Q: What is the target, and what is being fitted to it?

A: The target is a CheY-like receiver domain from Parafilimonas, possibly one domain of a longer protein. Such domains typically act as phosphorylation-controlled switches in bacterial signaling. The binder is a nanobody of 115 residues, and both chains are numbered sequentially from their first residue.

Q: These are the sequences.
Target: MPVFKKALFVDDDVIAINISERLLTFNGFAEEVVAKTDGEQAKAFLLHNKADLPDIIFVDLYMSIMSGVEFIKWLNTWQAKENLHVPVYVLSSSMSIDDFNLVSKHQISGYIVKPLTSGHLKEITTKHANKLHHFLKLY
Starting binder: QVQLVESGGALVQPGGSLRLSCAASGFTLGSYVSRWYRQAPGKEREWVAGMGINPDYTSYEDSVKGRFTISRDDARNTVYLQMNSLKPEDTAVYYCNVLGPVGYWGQGTQVTVSS

This is the structural model for those sequences.
């Protein structure tokens, strides 16, 4: 059984999207993966699908139309306004000073140096399994 | 087991200094981005300072620049927040946070600045 029903994956690299979709589904991490190639498309998707939001978001920092940082800033504000708490995981090709400056003060659930791996998915699964276990105890 | 434990919170007078510690166990702190947050009563938790994997990469919230310094001791697996020239508005619970493929939070340590 997949850990998540729906994952949103935002990256302008179509090859990276295809690899990540297979990784997420083959590891039983997500039942469905929705991919968007820029921050504006991801923003539009979220606004249009408020009744069926993704359970988890992965976003690449560097995208041409709406950068990952611009998207994360919008997402943090929008989620606060709507009282939403969808976890956001940032992907980057490096641990540069520019990456640090971008992620240091933003609210994100994790920061992953590419490539995304089964090990990363296992860590995320373990973190969220603990929260799911607590939720089930309340019911 | 991954754990972060803050310590060093105390009652201090305005203008005073305090050093907070965040000791990590179950992982190597220097492989993660380290951050300090604070939460005043009735307020949302706010970011205060951050340090990258490279300890030369530091960033501070504007109201604490020049007064607060984040540092890391890799041998002790501990990150610090040196707080100087403390003001009543610095009163809060201070939280240590680390960020890698997942994030971890400490339980917080209370800092009170009052005459």
Where do they meet?

A: On the target, the site joins a helix carrying Ile97, Phe100, Asn101, Val103 and Ser104 to the loops on either side, with Met95 and Ser96 before it and Lys105 to Ser109 after it. Beside these lie the strand residues Gly110 and Tyr111 and a second helix with His120, Glu123, Ile124 and Lys127. The binder's CDR1 and CDR2 mostly cover the first helix; its CDR3 reaches the strand and the second helix. In the starting design, binder Val33, Tyr57 and Ser59 all touch Phe100, while binder Leu99 covers Ile108, Gly110 and Tyr111.

Q: How is each change judged?

A: Every structure and every effect described here is computed, the effects coming from a structure prediction model's own scoring of the interface; nothing is measured in a laboratory.

Q: The first trial makes two changes in CDR2, G52Y/S59L. True or false: relative to the starting design, they are predicted to favor binding?

A: True, and by a large predicted margin, so both changes are carried forward. Gly52 has only slight contact with Phe100. Tyr52 covers Met95, Ser96, Ile97 and Phe100, and its side chain hydrogen-bonds to the backbone of Met95 and Ile97. Leu59 keeps Ser59's contact with Phe100 and adds Asn101. Binder Tyr37 also gains a bond to the backbone of His106, while Ile53 loses Met95 and Tyr57 loses Ser96. Larger, greasier side chains probably suit this surface, but the trial cannot divide the credit.

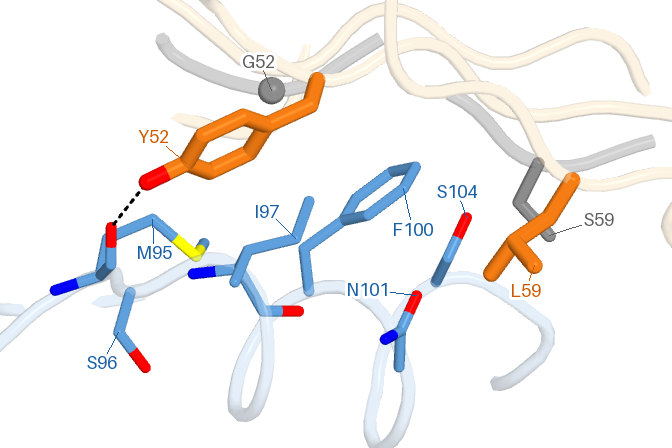
G52Y/S59L, with old side chains gray, new ones orange and target residues blue, including Met95, Ser96, Ile97, Phe100 and Asn101. Only one of the repeated predictions is pictured each time, with dashes for its possible hydrogen bonds; the text counts only contacts that most of the models share.

Q: Now CDR3, with L99S. Is this variant predicted to bind less well than the working design?

A: Yes, far less well, the model predicts, and the working design stays as it is. Leu99 rests against Ile108, Gly110 and Tyr111. With serine the model settles on no reliable placement, so there are no new contacts to read. A small polar side chain is likely a poor substitute for a greasy one here.

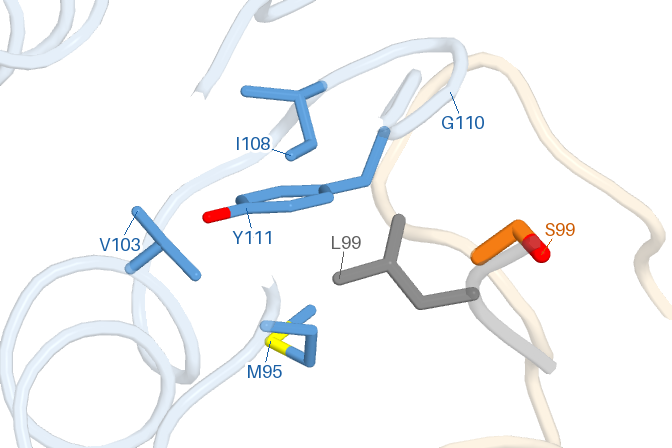
L99S, laid onto the earlier design's pose, near target residues Ile108, Gly110 and Tyr111.

Q: Two positions along, P101L. How should it be ranked against the working design in predicted binding?

A: Well below it in predicted binding, so Pro101 stays. Pro101 sits against His120, and the leucine variant gets no trustworthy pose. Leucine is greasy too, so lost greasiness is not the answer, and the contacts do not supply another.

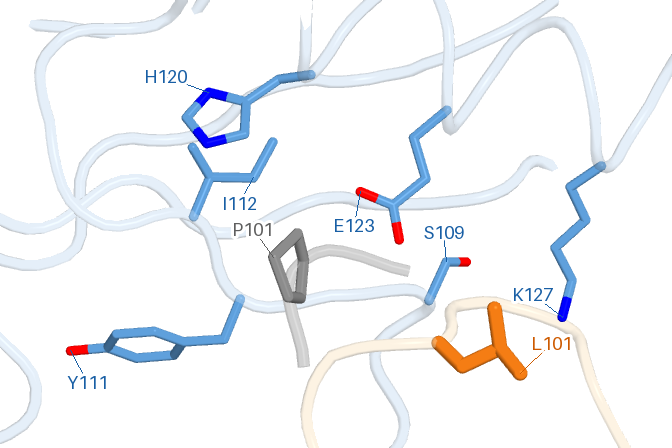
P101L, laid onto the earlier design's pose, near target residues His120, Glu123 and Lys127.

Q: The next trial pairs a CDR2 change with a CDR3 change, Y57R/G103R. Is the variant's predicted binding weaker than the working design's, or stronger?

A: Weaker, by the model's prediction, and by a wide margin; neither change is kept. Tyr57 touches Ile97. Gly103 works through its backbone, pairing with the backbone of Ser109 and bonding to Lys127. The variant has no dependable pose. Placing a positive arginine near positive Lys127 probably does not help, but the trial cannot say which change does the harm.

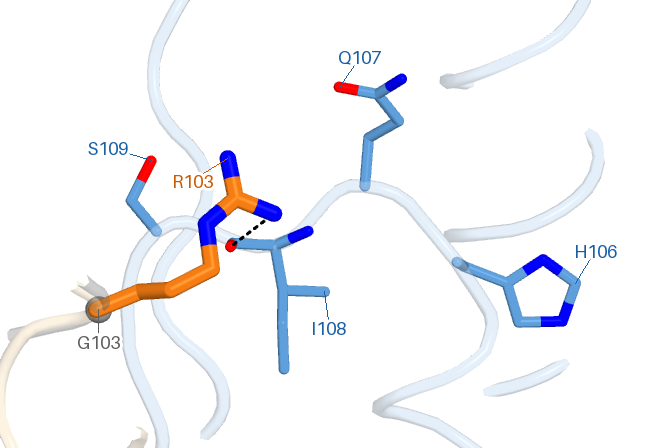
G103R, from the Y57R/G103R trial, near target residues His106, Gln107, Ile108 and Ser109.

Q: Next door in CDR3, how would you describe the predicted impact of Y104Q on binding?

A: Negligible, by prediction, and the working design keeps its tyrosine. Tyr104 only grazes Glu123 and Lys127, and Gln104 has no lasting contact with the target. There is little at this position to lose, which probably explains the flat result.

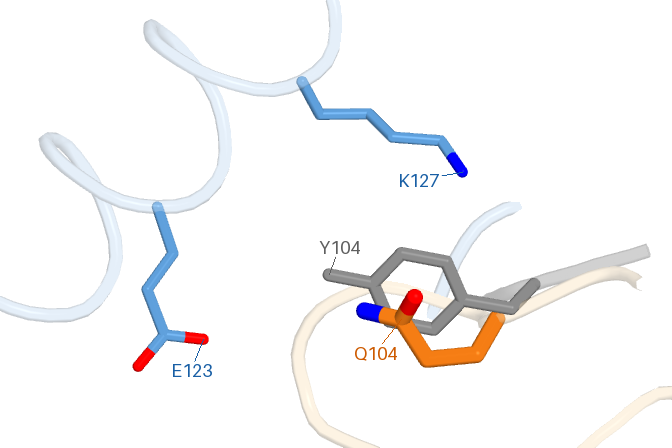
Y104Q, near target residues Glu123 and Lys127.

Q: Back in CDR2, L59M swaps one greasy side chain for another. True or false: it is predicted to favor binding?

A: False; the model expects it to disfavor binding strongly, and Leu59 stays. Oddly, Met59 still touches both Phe100 and Asn101, as Leu59 does. The differences lie elsewhere: Val33 loses Met95, and Tyr52 loses its bond to the backbone of Ile97. Those losses fit the direction, but the contacts do not fully explain so large a drop.

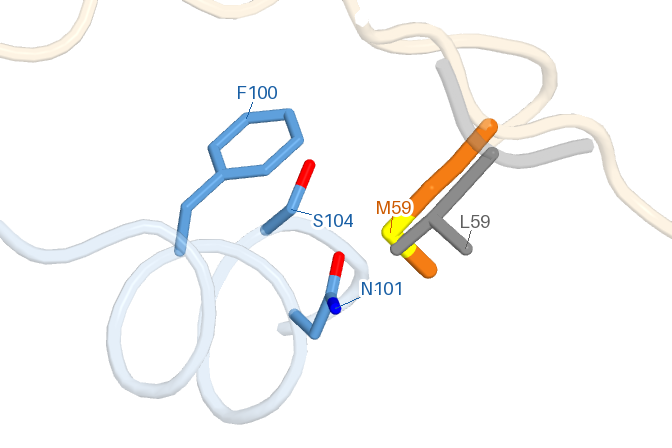
L59M, near target residues Phe100, Asn101 and Ser104.

Q: Also in CDR2, I53L keeps the same atoms and only moves a branch. Is it predicted to bind less well than the working design?

A: No, it is predicted to bind better, and Leu53 joins the working design. Ile53 has no steady contact with the target, whereas Leu53 lightly touches Met95. One greasy side chain meeting another is a reasonable explanation, though so light a contact leaves room for doubt.

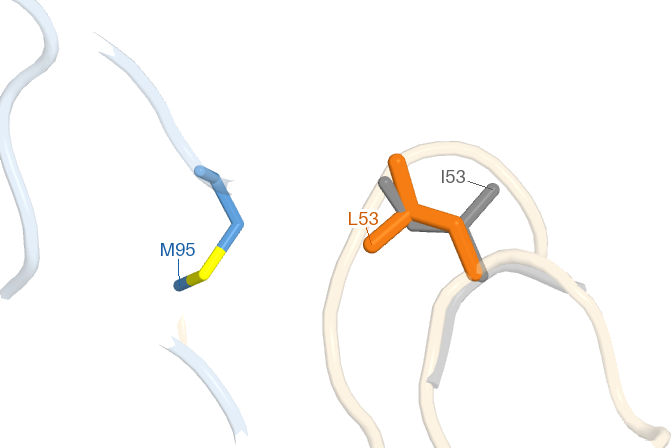
I53L, near target residue Met95.

Q: Y52F removes just the hydroxyl group from Tyr52. Where does it rank in predicted binding?

A: Far below the working design in predicted binding, so the tyrosine stays. Tyr52 bonds to the backbone of Met95 and Ile97 as well as covering Met95, Ser96, Ile97 and Phe100. Phenylalanine keeps the ring but cannot make those side-chain hydrogen bonds, and the model finds no secure pose for it. The likely lesson is that the polar group matters as well as the ring.

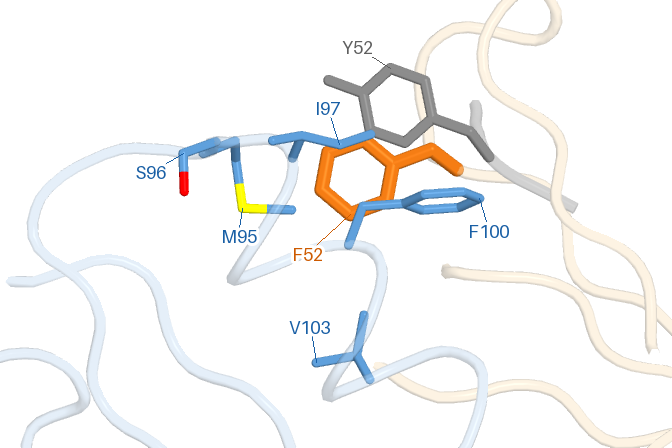
Y52F, near target residues Met95, Ser96, Ile97 and Phe100.

Q: At position 103 in CDR3, G103S adds one of the smallest side chains. Does the model predict weaker binding, or stronger?

A: Weaker binding is predicted, and by a lot; Gly103 is retained. Ser103 keeps the backbone pairing with Ser109 and the backbone bond to Lys127, and even adds side-chain contact with Ser109. Elsewhere, Val33 loses Met95 and Tyr52 loses its bond to Ile97's backbone. Perhaps even a small side chain is too much at this spot, but the local contacts alone do not show why.

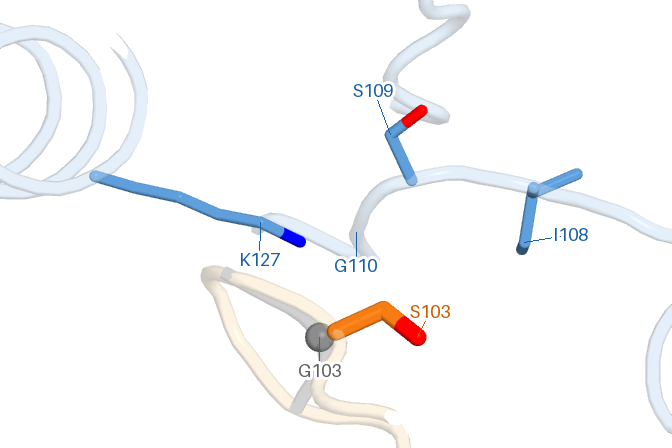
G103S, near target residues Ile108, Ser109, Gly110 and Lys127.

Q: Y52G puts the original glycine back while Leu53 and Leu59 remain. How would you describe its predicted impact?

A: Strongly negative, by prediction, and Tyr52 stays. Gly52 makes only slight contact with Phe100, so the bonds to the backbone of Met95 and Ile97 disappear with the side chain. Tyr37 also loses its bond to His106's backbone, and Glu44 loses Ala80. New contacts, Arg35 to the backbone of Val103 and Tyr57 to Phe100, do not make up for this. Since only position 52 changes, the tyrosine itself appears to matter a great deal in this design.

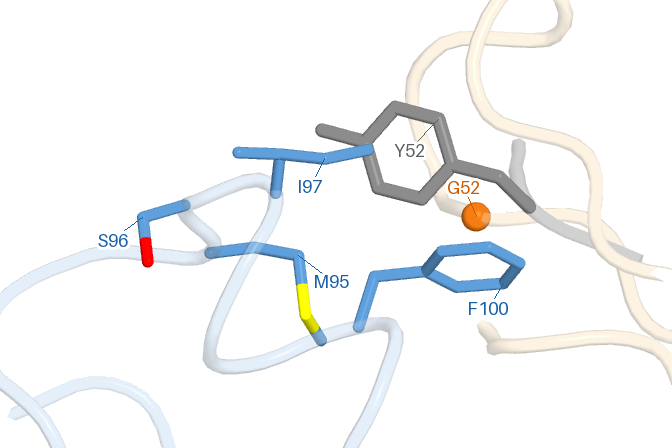
Y52G, near target residues Met95, Ser96, Ile97 and Phe100.

Q: In CDR1, V33A trims a side chain. True or false: it is predicted to favor binding?

A: False; binding is predicted to be about unchanged, and Val33 remains. Val33 touches Met95 and Phe100, while Ala33 keeps only Phe100. Binder Leu99 picks up Met95 but gives up Gly110. That exchange may offset the smaller side chain.

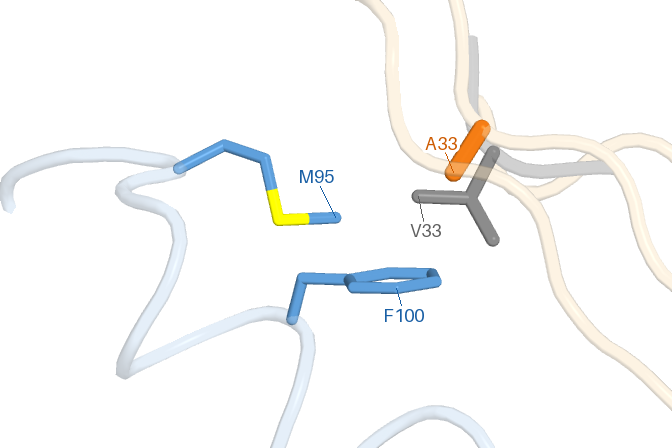
V33A, near target residues Met95 and Phe100.

Q: P101I/G103I puts two isoleucines into CDR3. Is the variant predicted to bind less well than the working design?

A: Yes, much less well, according to the model, and neither change is adopted. Pro101's contact with His120 and Gly103's backbone bonds to Ser109 and Lys127 are all in doubt, because the variant has no convincing pose. Added bulk at 103 is a plausible problem, but the two changes are not separated here.

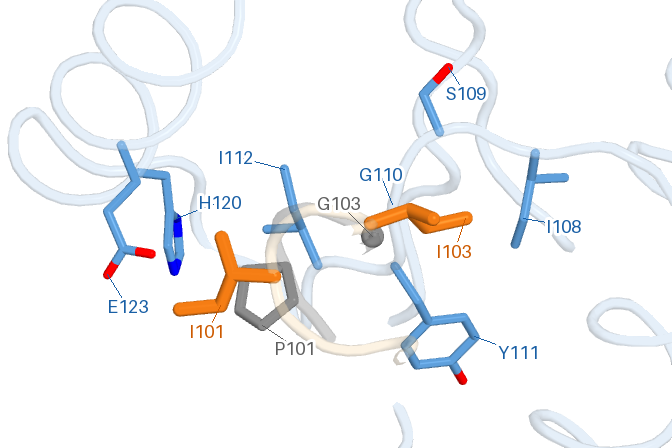
P101I/G103I, near target residues Ser109, Tyr111, His120 and Glu123.

Q: Position 33 again, this time made larger with V33F. How should it be ranked in predicted binding?

A: Above the working design in predicted binding, by a clear margin, so Phe33 is carried forward. It keeps Val33's contacts with Met95 and Phe100 and adds Val103 and Tyr111. Glu44 loses Ala80 and Tyr52 loses its contact with Met95. The larger aromatic side chain probably gains by covering more of the greasy surface.

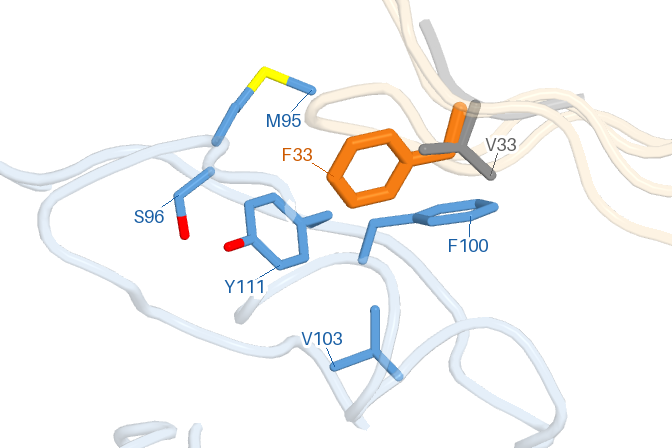
V33F, near target residues Met95, Phe100, Val103 and Tyr111.

Q: In CDR2, L53F/Y57N enlarges one side chain and shrinks another. Is predicted binding weaker than the working design's, or stronger?

A: The prediction is weaker binding, by a large margin, so Leu53 and Tyr57 stay. Leu53 touches Met95. Tyr57 covers Ile97, Phe100 and Asn101 and hydrogen-bonds to Asn101. The variant yields no firm pose. Asparagine is smaller and lacks the aromatic ring, which may cost cover over Ile97 and Phe100, but the share owed to L53F is unknown.

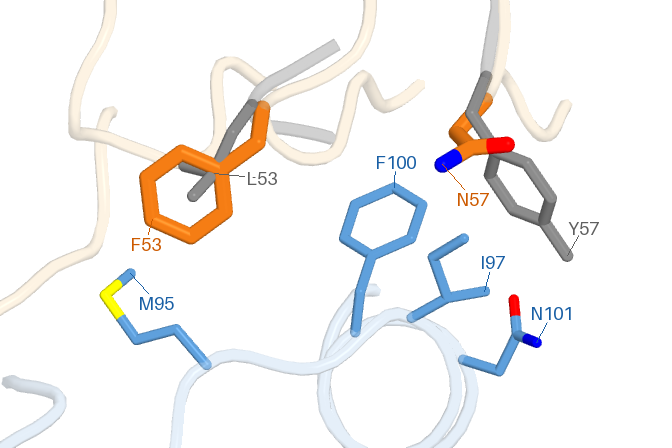
L53F/Y57N, laid onto the earlier design's pose, near target residues Met95, Ile97, Phe100 and Asn101.

Q: Two neighbors change together in Y52R/L53M. How would you describe the predicted impact on binding?

A: Heavily negative, by prediction, and neither change is kept. Arg52 still bonds to the backbone of Met95 and touches Met95 and Phe100, but it loses the bond to Ile97's backbone and the contacts with Ser96 and Ile97. Met53 has no steady contact, where Leu53 reaches Met95. New contacts from Arg35 to Val103's backbone, Leu59 to Asn101 and Pro101 to Glu123 do not compensate. Arginine probably cannot replace tyrosine's aromatic cover, though the pair leaves the blame shared.

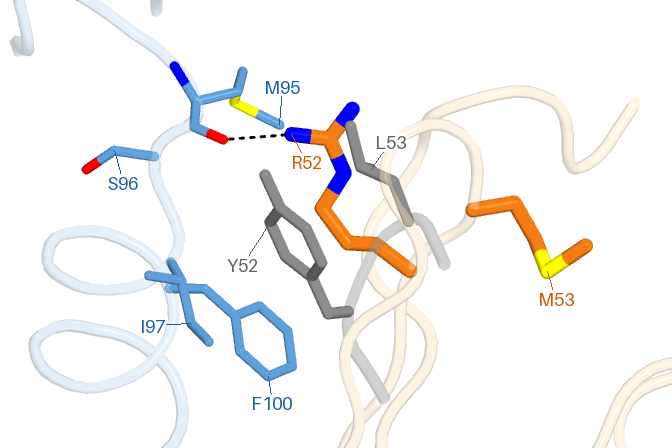
Y52R/L53M, near target residues Met95, Ser96, Ile97 and Phe100.

Q: In CDR1, true or false: Y32R is predicted to favor binding relative to the working design?

A: False; it is predicted to disfavor binding strongly, and Tyr32 stays. Tyr32 rests on Met95, while Arg32 has no steady contact. Tyr52 gains Met95 but loses its bond to Ile97's backbone, and Tyr37 gains Gln107. A charged side chain is likely a poor partner for greasy Met95.

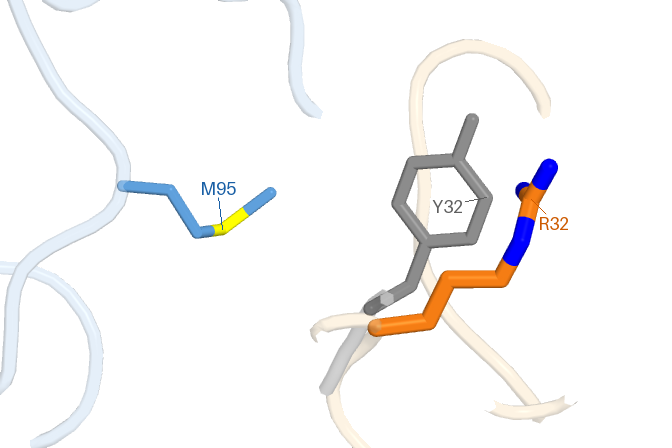
Y32R, near target residue Met95.

Q: Which design stands at the end, and what does it contain?

A: The best is the working design with V33F, G52Y, I53L and S59L, predicted to bind far better than the starting design.
Final binder: QVQLVESGGALVQPGGSLRLSCAASGFTLGSYFSRWYRQAPGKEREWVAGMYLNPDYTLYEDSVKGRFTISRDDARNTVYLQMNSLKPEDTAVYYCNVLGPVGYWGQGTQVTVSS

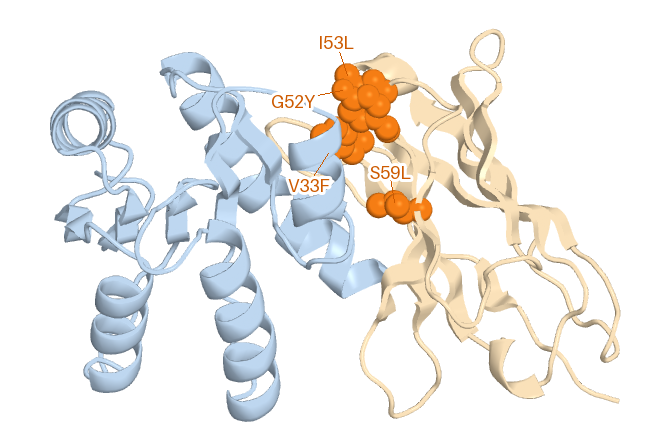
The whole final complex, with the target pale blue, the binder pale orange and the side chains that differ from the start shown as orange spheres.

Q: What, then, does this target want from a binder?

A: The predictions favor greasy and aromatic cover over Met95, Ile97 and Phe100, combined with hydrogen bonds to the target's backbone. Position 52 is the clearest case: tyrosine supplies both, and phenylalanine, glycine and, in a paired trial, arginine all fall far behind. At 33, phenylalanine is favored, while valine and alanine are about level with each other. Position 32 favors an aromatic tyrosine over a charged arginine. Leucine is favored at 53 over isoleucine and at 59 over methionine, though the contacts only partly say why. Tyr57 looks worth keeping, but it is tested only alongside other changes.

In CDR3, the predictions favor a greasy leucine at 99 against Ile108 and Tyr111, and a proline at 101 beside His120, for reasons that remain unclear. Position 103 favors glycine, whose backbone meets Ser109 and Lys127; serine alone does far worse, and arginine and isoleucine do so in paired trials. Position 104 seems tolerant, at least of glutamine. The things to avoid are a small polar side chain at 99, any of the side chains tried at 103, a charge facing Met95 from 32, and the loss of the hydroxyl group at 52. Similar contacts are no guarantee either, as L59M and G103S show.